# Recognition of a phage tail terminator protein by a nanobody

The target was a phage tail terminator family protein from *Weissella cibaria*.

Target sequence: MDIASVVATTLKRLFPGVPVNRETQADGSFTMPSFFVSELETQATSKPNEEQMRRYNFNVVYLLDPNGPQAEQNALAKDVILSQMDYLTDESGKELYKTKGLTTDINDGDLSISFYVQVRMQKESGAPFDEGQMTHKEGLKDG

Starting nanobody, numbered sequentially along the chain: QVQLQESGGGLVQPGGSLRLSCAASGTIKNSLLLGWYRQAPGKERELVASILNTGGTAYAESVEGRFTISRDNVKNTLYLQMNSLKPEDTAMYYCRDHFERSWGQGTQVTVSS

Folding the sequences together gives this model.
Amino acid sequence: MDIASVVATTLKRLFPGVPVNRETQADGSFTMPSFFVSELETQATSKPNEEQMRRYNFNVVYLLDPNGPQAEQNALAKDVILSQMDYLTDESGKELYKTKGLTTDINDGDLSISFYVQVRMQKESGAPFDEGQMTHKEGLKDG
Amino acid sequence: QVQLQESGGGLVQPGGSLRLSCAASGTIKNSLLLGWYRQAPGKERELVASILNTGGTAYAESVEGRFTISRDNVKNTLYLQMNSLKPEDTAMYYCRDHFERSWGQGTQVTVSS
């Protein structure tokens, strides 16, 4: 289950042309501006019928372009995140994951973005169950 | 919790070099993204350079080619090698894990004739 890939895909869609970096994909030089996605602890709760609820926690840092106006870049990126990242979507557009606890913080040149995602799993298969039943609807209009 | 302490600043003539160090109180091998910032009097703190746990680097255009960021996960130390220094590099320099919020005391770099 690779929710961090869905986070990266969503950020690339919201910020065209801005690289999104993950721990498993980062090597060599990177450019600015860019996003860095860190996956934090994952929590799991067992459910009846060999189901499991997983909480995936993320912290994302936006590194602005130091050669442009810093406060403006962070404010614009913050507004896009808060207004348009209620849901994460994969490349197919069929999987939706609600972001929960979405929080932003600007700290002297860095924009930090924190949130979590809950996914209901079948423990024996390790596959997400009910992806279409959780957040994915045929013909839906998201908010 | 890793705490970072800057050192190695000083007074240097234009064209000179300095190497800044940032000692950690614990291991930094799991710190995804570390960086150096600087703040001149009366100005906002600005990002100078960043380095990934895997060694990837990025620089502000004003320092690229002159400054080199590096990290030593065995010694738990972050470095900034500063060559070809200019008066506009005069600032208090800070190191930080980009995912942490606190700032240290910094180390002063002064470039003047």
């Amino acid at each position: 289950m690779d929710i961090a890939s869905v986070v990266a895909t969503t950020l690339k869609r919201l910020f065209p042309g801005v690289p999104v970096n993950r721990e498993t994909q980062a090597d060599g030089s990177f450019t600015m501006p860019s996003f860095f996605v860190s996956e934090l602890e994952t929590q799991a709760t067992s459910k009846p019928n060999e189901e499991q609820m997983r909480r995936y926690n993320f912290n994302v840092v936006y590194l602005l372009d130091p050669n442009g106006p810093q406060a403006e870049q962070n404010a614009l990126a913050k507004d896009v995140i808060l207004s348009q990242m209620d849901y994460l979507t994969d490349e197919s557009g069929k999987e939706l994951y609600k972001t929960k606890g979405l929080t932003t913080d600007i700290n002297d040149g860095d924009l930090s973005i924190s949130f979590y995602v809950q996914v209901r799993m079948q423990k024996e298969s390790g596959a997400p169950f009910d992806e279409g039943q959780m957040t994915h609807k045929e013909g839906l209009k998201d908010g | 919790q890793v705490q970072l302490q800057e050192s190695g600043g000083g007074l240097v003539q234009p064209g000179g070099s300095l190497r800044l160090s940032c000692a950690a109180s614990g291991t930094i091998k799991n710190s995804l993204l570390l960086g150096w910032y600087r703040q001149a009097p009366g100005k906002e703190r600005e990002l100078v350079a960043s380095i990934l746990n895997t060694g990837g680097t990025a620089y502000a255009e004003s320092v690229e080619g002159r400054f080199t960021i590096s990290r030593d996960n065995v010694k738990n130390t972050l470095y900034l090698q500063m060559n070809s220094l200019k008066p506009e590099d005069t600032a208090m320099y800070y190191c930080r894990d980009h995912f942490e919020r606190s700032w240290g005391q910094g180390t002063q770099v002064t470039v003047s004739s």

All structures and binding outcomes described here were predicted by computer, not measured.

## Round 1

The binder received phenylalanine in place of Ser50, leucine in place of Thr57 and threonine in place of Phe99. In CDR2, Ser50 had touched target Phe30, and Thr57 had made backbone hydrogen bonds with target Gly28 and Phe30. In CDR3, Phe99 had covered the target's strand residues Phe36, Ser38, Asn59, Val60 and Val61.

Put briefly, predicted binding was far worse. No reliable complex emerged. Losing the broad Phe99 ring or crowding position 50 could have been responsible.

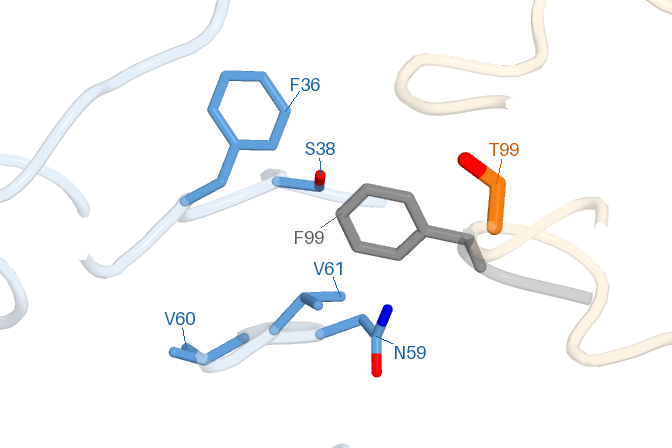
Threonine (new, orange) in place of binder Phe99 (old, gray), with target Phe36, Ser38, Asn59, Val60 and Val61 (blue). Here and below, any dashes link polar atoms that lie close in one sampled model; the text counts only contacts that most of the models share.

## Round 2

The mutations were phenylalanine in place of Leu33 and serine in place of Gly56. Leu33, in CDR1, had rested against target Phe30 and Phe36, while Gly56 had grazed the loop carrying Phe30.

According to the prediction, the pair made the binder far worse at holding the target. Its placement became uncertain, perhaps because one or both sites lacked room for a larger residue.

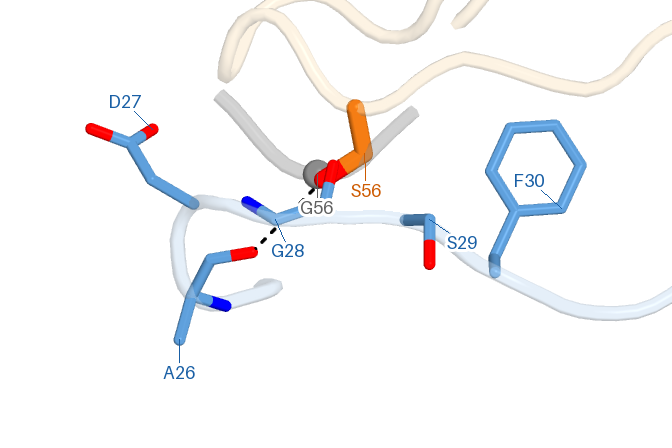
Serine in place of binder Gly56, with target Ala26 through Phe30.

## Round 3

CDR2 took methionine in place of Leu52 and asparagine in place of Thr54. Leu52 had contacted target Phe30 and Phe36; Thr54 had only brushed target Glu23, Ala26 and Asp27.

Compared with the starting design, these mutations were predicted to enhance affinity greatly, and the variant became the current lead. Met52 kept both aromatic partners and reached target Asn21 and Gln25. Asn54 hydrogen-bonded to the target backbone at Gln25 and Asp27, although binder Thr57 lost its backbone bonds. A longer, flexible side chain and an amide probably suited this loop, but their contributions were not separated.

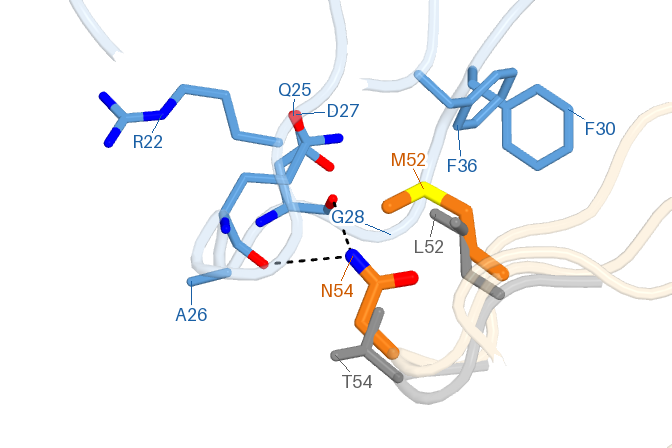
Methionine in place of binder Leu52 and asparagine in place of Thr54, with target Gln25, Asp27, Phe30 and Phe36.

## Round 4

This round put serine in place of Ala58, which had touched target Phe30 and Met32, and tyrosine in place of His98, a CDR3 residue hydrogen-bonded to target Asp110.

The resulting binder was predicted to underperform the current lead. Ser58 bonded to the backbone of target Phe30, and Tyr98 lay against target Val61, Leu63 and Asp110. These gains may not have repaid the loss of the histidine's hydrogen bond and of framework contacts with target Pro66 and Gln70.

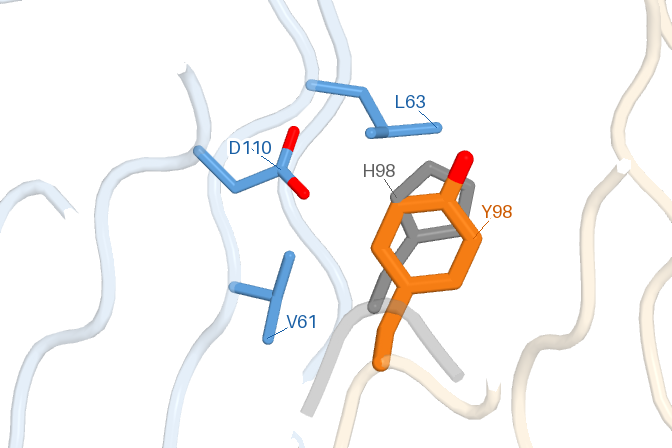
Tyrosine in place of binder His98, with target Val61, Leu63 and Asp110.

## Round 5

Tyrosine in place of Leu32, a CDR1 residue touching target Glu23 and Phe36, came with leucine in place of Met52, threonine in place of Asn54 and tyrosine in place of His98. Met52 and Asn54 had held the target loop around Gln25, and His98 had bonded to target Asp110.

Predicted affinity stood roughly unchanged, and the current lead stayed. Positions 52 and 54 lost their added contacts, and Tyr98 packed as before, but Tyr32 hydrogen-bonded to the backbone of target Asn21, Arg22 and Glu23. That attachment plausibly offset the reversions.

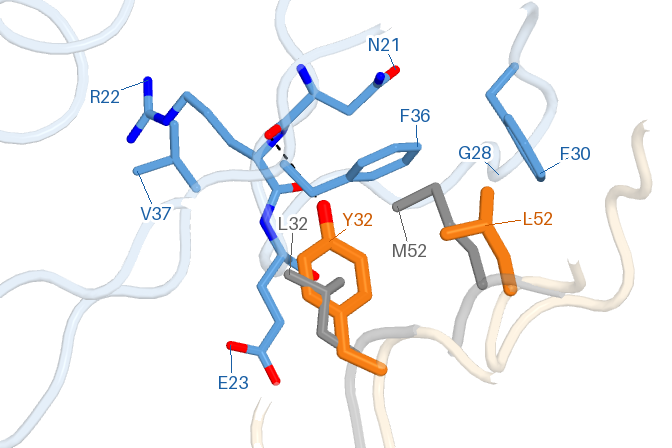
Tyrosine in place of binder Leu32 and leucine in place of Met52, with target Asn21, Arg22, Glu23, Phe30 and Phe36.

## Round 6

The binder carried alanine in place of Ser50 and serine in place of Ala58. Both old residues had touched target Phe30.

In a word, the predicted effect was neutral, and neither mutation was kept. Both positions still met Phe30, and Ser58 again bonded to its backbone. Such a bond may yield little when it merely replaces one to water.

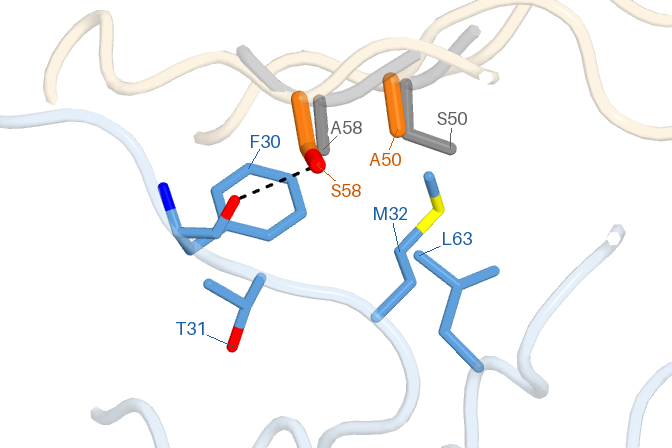
Serine in place of binder Ala58 and alanine in place of Ser50, with target Phe30, Thr31, Met32 and Leu63.

## Round 7

Next came tryptophan in place of Leu33, phenylalanine in place of Ser50 and tryptophan in place of Ile51. Leu33 had contacted target Phe36 and Leu63; Ser50 and, marginally, Ile51 had met target Phe30.

The prediction left this binder far less able to hold the target than the current lead. No dependable arrangement was found, and the added rings probably overfilled the available space.

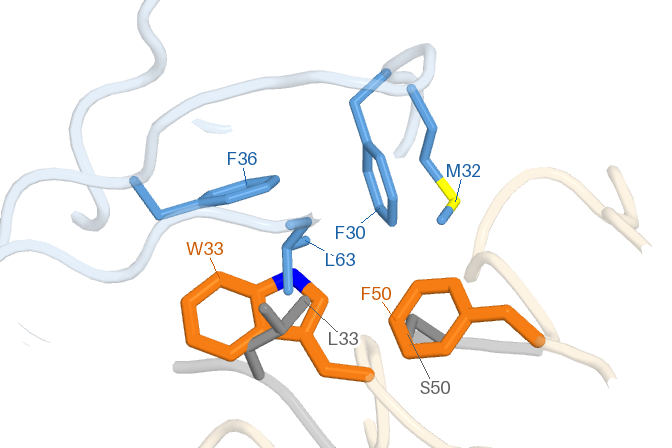
Tryptophan in place of binder Leu33 and phenylalanine in place of Ser50, with target Phe30, Met32, Phe36 and Leu63.

## Round 8

Phenylalanine in place of Leu32 accompanied serine in place of Ala58 and tyrosine in place of His98. On the target, the leucine had touched Glu23 and Phe36, the alanine Phe30 and Met32, and the histidine Asp110.

Compared with the current lead, the combination was predicted to enhance affinity, and all three were carried forward. Phe32 added contacts with target Arg22, Val37 and Ser38, while Ser58 and Tyr98 behaved much as in round 4. Only Phe32 distinguished this variant from that one, so it earned the credit, probably because its ring bridged the target's loop and strand.

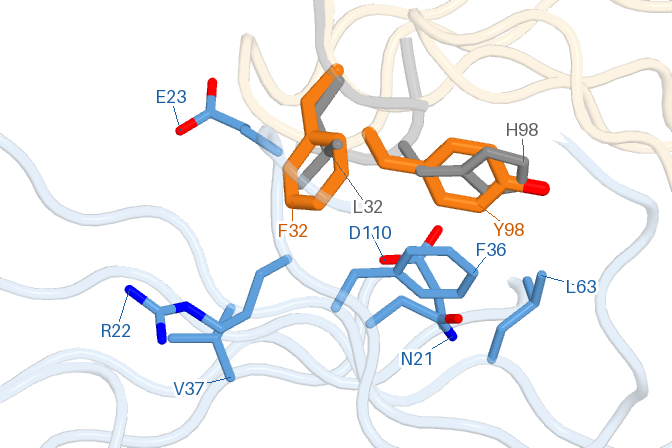
Phenylalanine in place of binder Leu32 and tyrosine in place of His98, with target Arg22, Glu23, Phe36, Val37, Leu63 and Asp110.

## Round 9

CDR2 received valine in place of Met52, which had spanned target Gln25, Phe30 and Phe36, and asparagine in place of Thr57, which had skimmed target Ser29 and Phe30.

This binder was expected to fall short of the current lead. Asn57 remained peripheral, and Val52 kept the aromatic contacts but missed Gln25, suggesting that methionine's reach mattered.

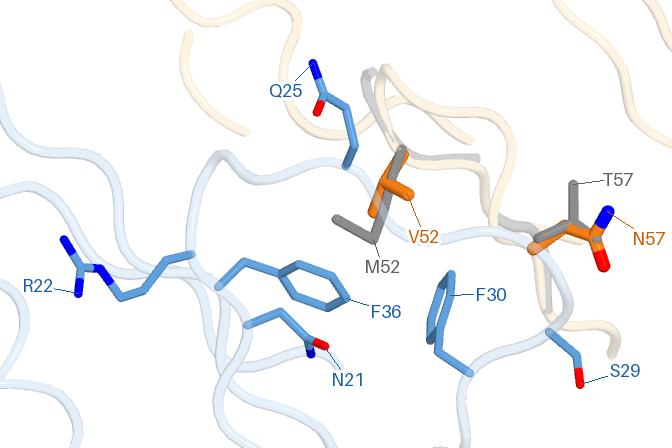
Valine in place of binder Met52 and asparagine in place of Thr57, with target Gln25, Ser29, Phe30 and Phe36.

## Round 10

The mutations were leucine in place of Phe32, serine in place of Asn54, alanine in place of Ser58 and lysine in place of Arg101. Phe32 had bridged loop and strand, Asn54 and Ser58 had bonded to the target backbone, and Arg101 had paired with target Asp105.

Predicted affinity stood below that of the current lead. Lys101 preserved the salt bridge and Ser54 bonded to the backbone of target Gln25. The likelier costs were Leu32's smaller footprint and the hydrogen bond lost at position 58.

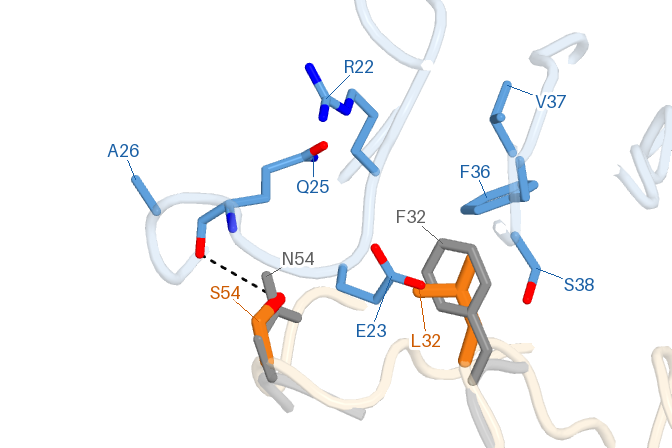
Leucine in place of binder Phe32 and serine in place of Asn54, with target Arg22, Glu23, Gln25, Ala26 and Phe36.

## Round 11

CDR2 took isoleucine in place of Ser50, serine in place of both Asn53 and Asn54, and threonine in place of Gly56. The asparagines had bonded to the backbone of target Glu23 and Ala26; the others had bordered target Phe30.

In short, predicted binding was far worse than the current lead's. Neither serine kept those bonds, while Ile50 and Thr56 pressed against Phe30. Shorter polar groups and extra bulk may both have spoiled the fit.

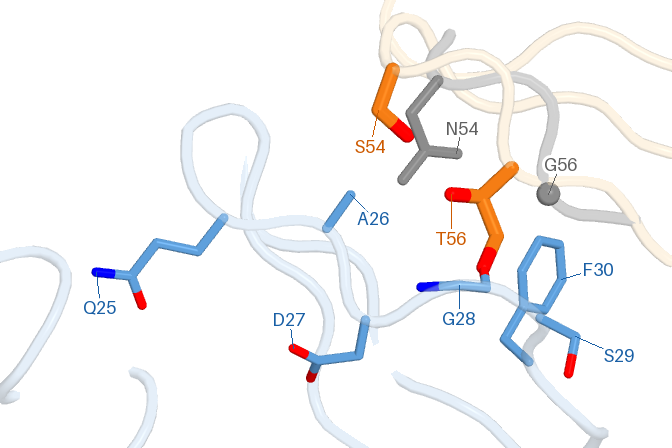
Serine in place of binder Asn54 and threonine in place of Gly56, with target Gln25 through Phe30.

## Round 12

This round combined methionine in place of Leu34, alanine in place of Ser50, serine in place of Thr57 and arginine in place of Glu100. Ser50 had touched target Phe30, Thr57 had grazed it, and the others had no consistent target partner.

According to the prediction, the set made the binder better at holding the target, and it became the current lead. Ala50 still met Phe30, Ser57 stayed marginal, and Met34 and Arg100 found no lasting partner. The contacts did not explain the gain.

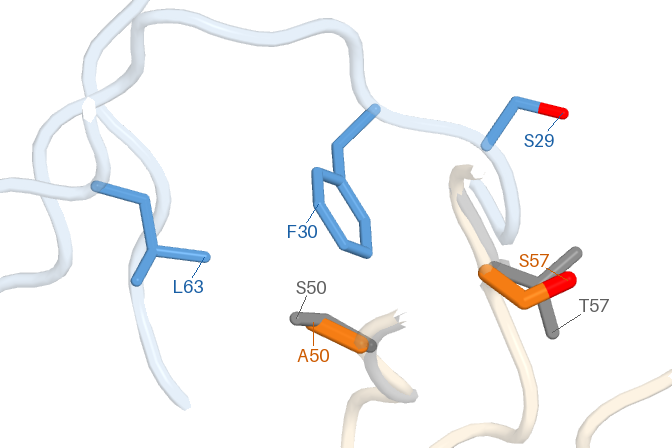
Alanine in place of binder Ser50 and serine in place of Thr57, with target Ser29, Phe30 and Leu63.

## Round 13

The binder received leucine in place of Phe32, serine in place of Met52 and alanine in place of Ser58. Phe32 and Met52 had shared target Phe36, and Ser58 had bonded to the backbone of target Phe30.

Relative to the current lead, these mutations were predicted to reduce affinity. Leu32 lost target Arg22 and Val37, Ser52 lost target Gln25 and Phe36, and Ala58 lacked the hydrogen bond. The smaller side chains probably left the interface underfilled.

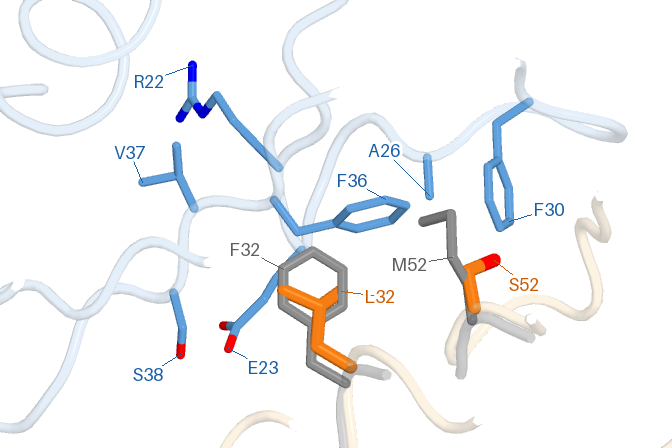
Leucine in place of binder Phe32 and serine in place of Met52, with target Arg22, Phe30, Phe36 and Val37.

## Round 14

Isoleucine in place of Phe32 came with serine in place of Gly55 and aspartate in place of Ser57. Phe32 had covered target Arg22, Glu23, Phe36 and Val37; the others had made little or no contact.

This binder was predicted to underperform the current lead by a wide margin. Asp57 gained a backbone bond to target Phe30, but Ile32 touched only target Ser38, and binder Asn53 and Asn54 lost bonds to target Glu23 and Asp27. A branched side chain seemed a poor substitute for the ring, though the other mutations may have contributed.

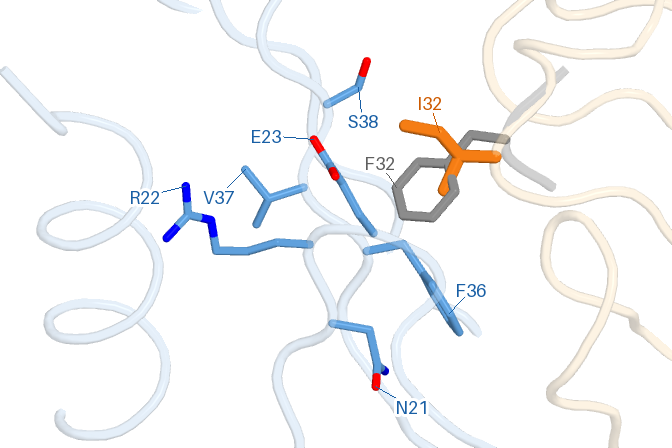
Isoleucine in place of binder Phe32, with target Arg22, Glu23, Phe36, Val37 and Ser38.

## Round 15

The mutations were lysine in place of Leu33, arginine in place of Asn54 and phenylalanine in place of Ser58. Leu33 had leaned on target Phe36, while the others had bonded to the target's loop backbone.

Predicted affinity stood far below that of the current lead. No trustworthy binding geometry remained, possibly because a charge faced a hydrophobic patch while bulky groups replaced compact hydrogen-bond donors.

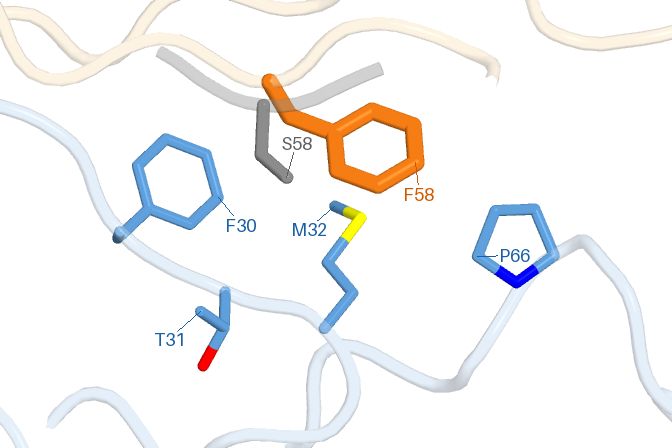
Phenylalanine in place of binder Ser58, with target Phe30, Thr31, Met32 and Pro66.

## What the predictions favored

The round 12 design was the best overall, with predicted binding far better than the starting nanobody's and a confidently modelled interface.

Final sequence: QVQLQESGGGLVQPGGSLRLSCAASGTIKNSFLMGWYRQAPGKERELVAAIMNNGGSSYAESVEGRFTISRDNVKNTLYLQMNSLKPEDTAMYYCRDYFRRSWGQGTQVTVSS

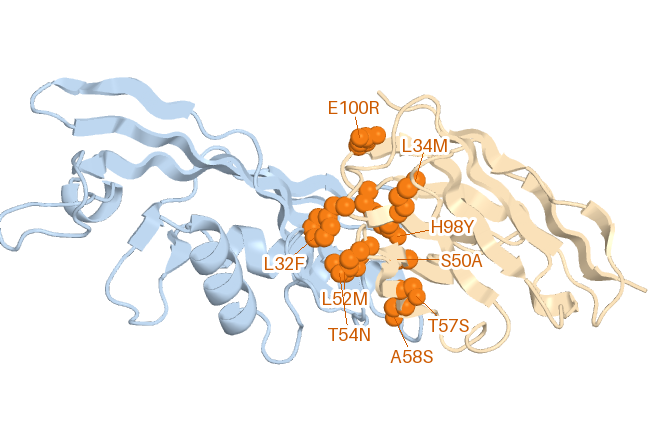
The final complex, with the target pale blue, the binder pale orange and side chains differing from the start as orange spheres.

The predictions favored hydrophobic coverage around target Phe30 and Phe36. On the binder, this meant an aromatic ring at 32, leucine at 33, a long, flexible methionine at 52 and the retained Phe99. Asn53, Asn54 and Ser58 supplied hydrogen bonds to the target's loop backbone, while Arg96 paired with target Asp110. Ser58 and Tyr98 were accommodated without showing an independent benefit.

Positions 50 and 56 appeared best kept small. The predictions disfavored designs that shortened binder positions 32 or 52, put bulk or charge at 33, or crowded target Phe30, although these warnings rested mostly on mutations made in combination.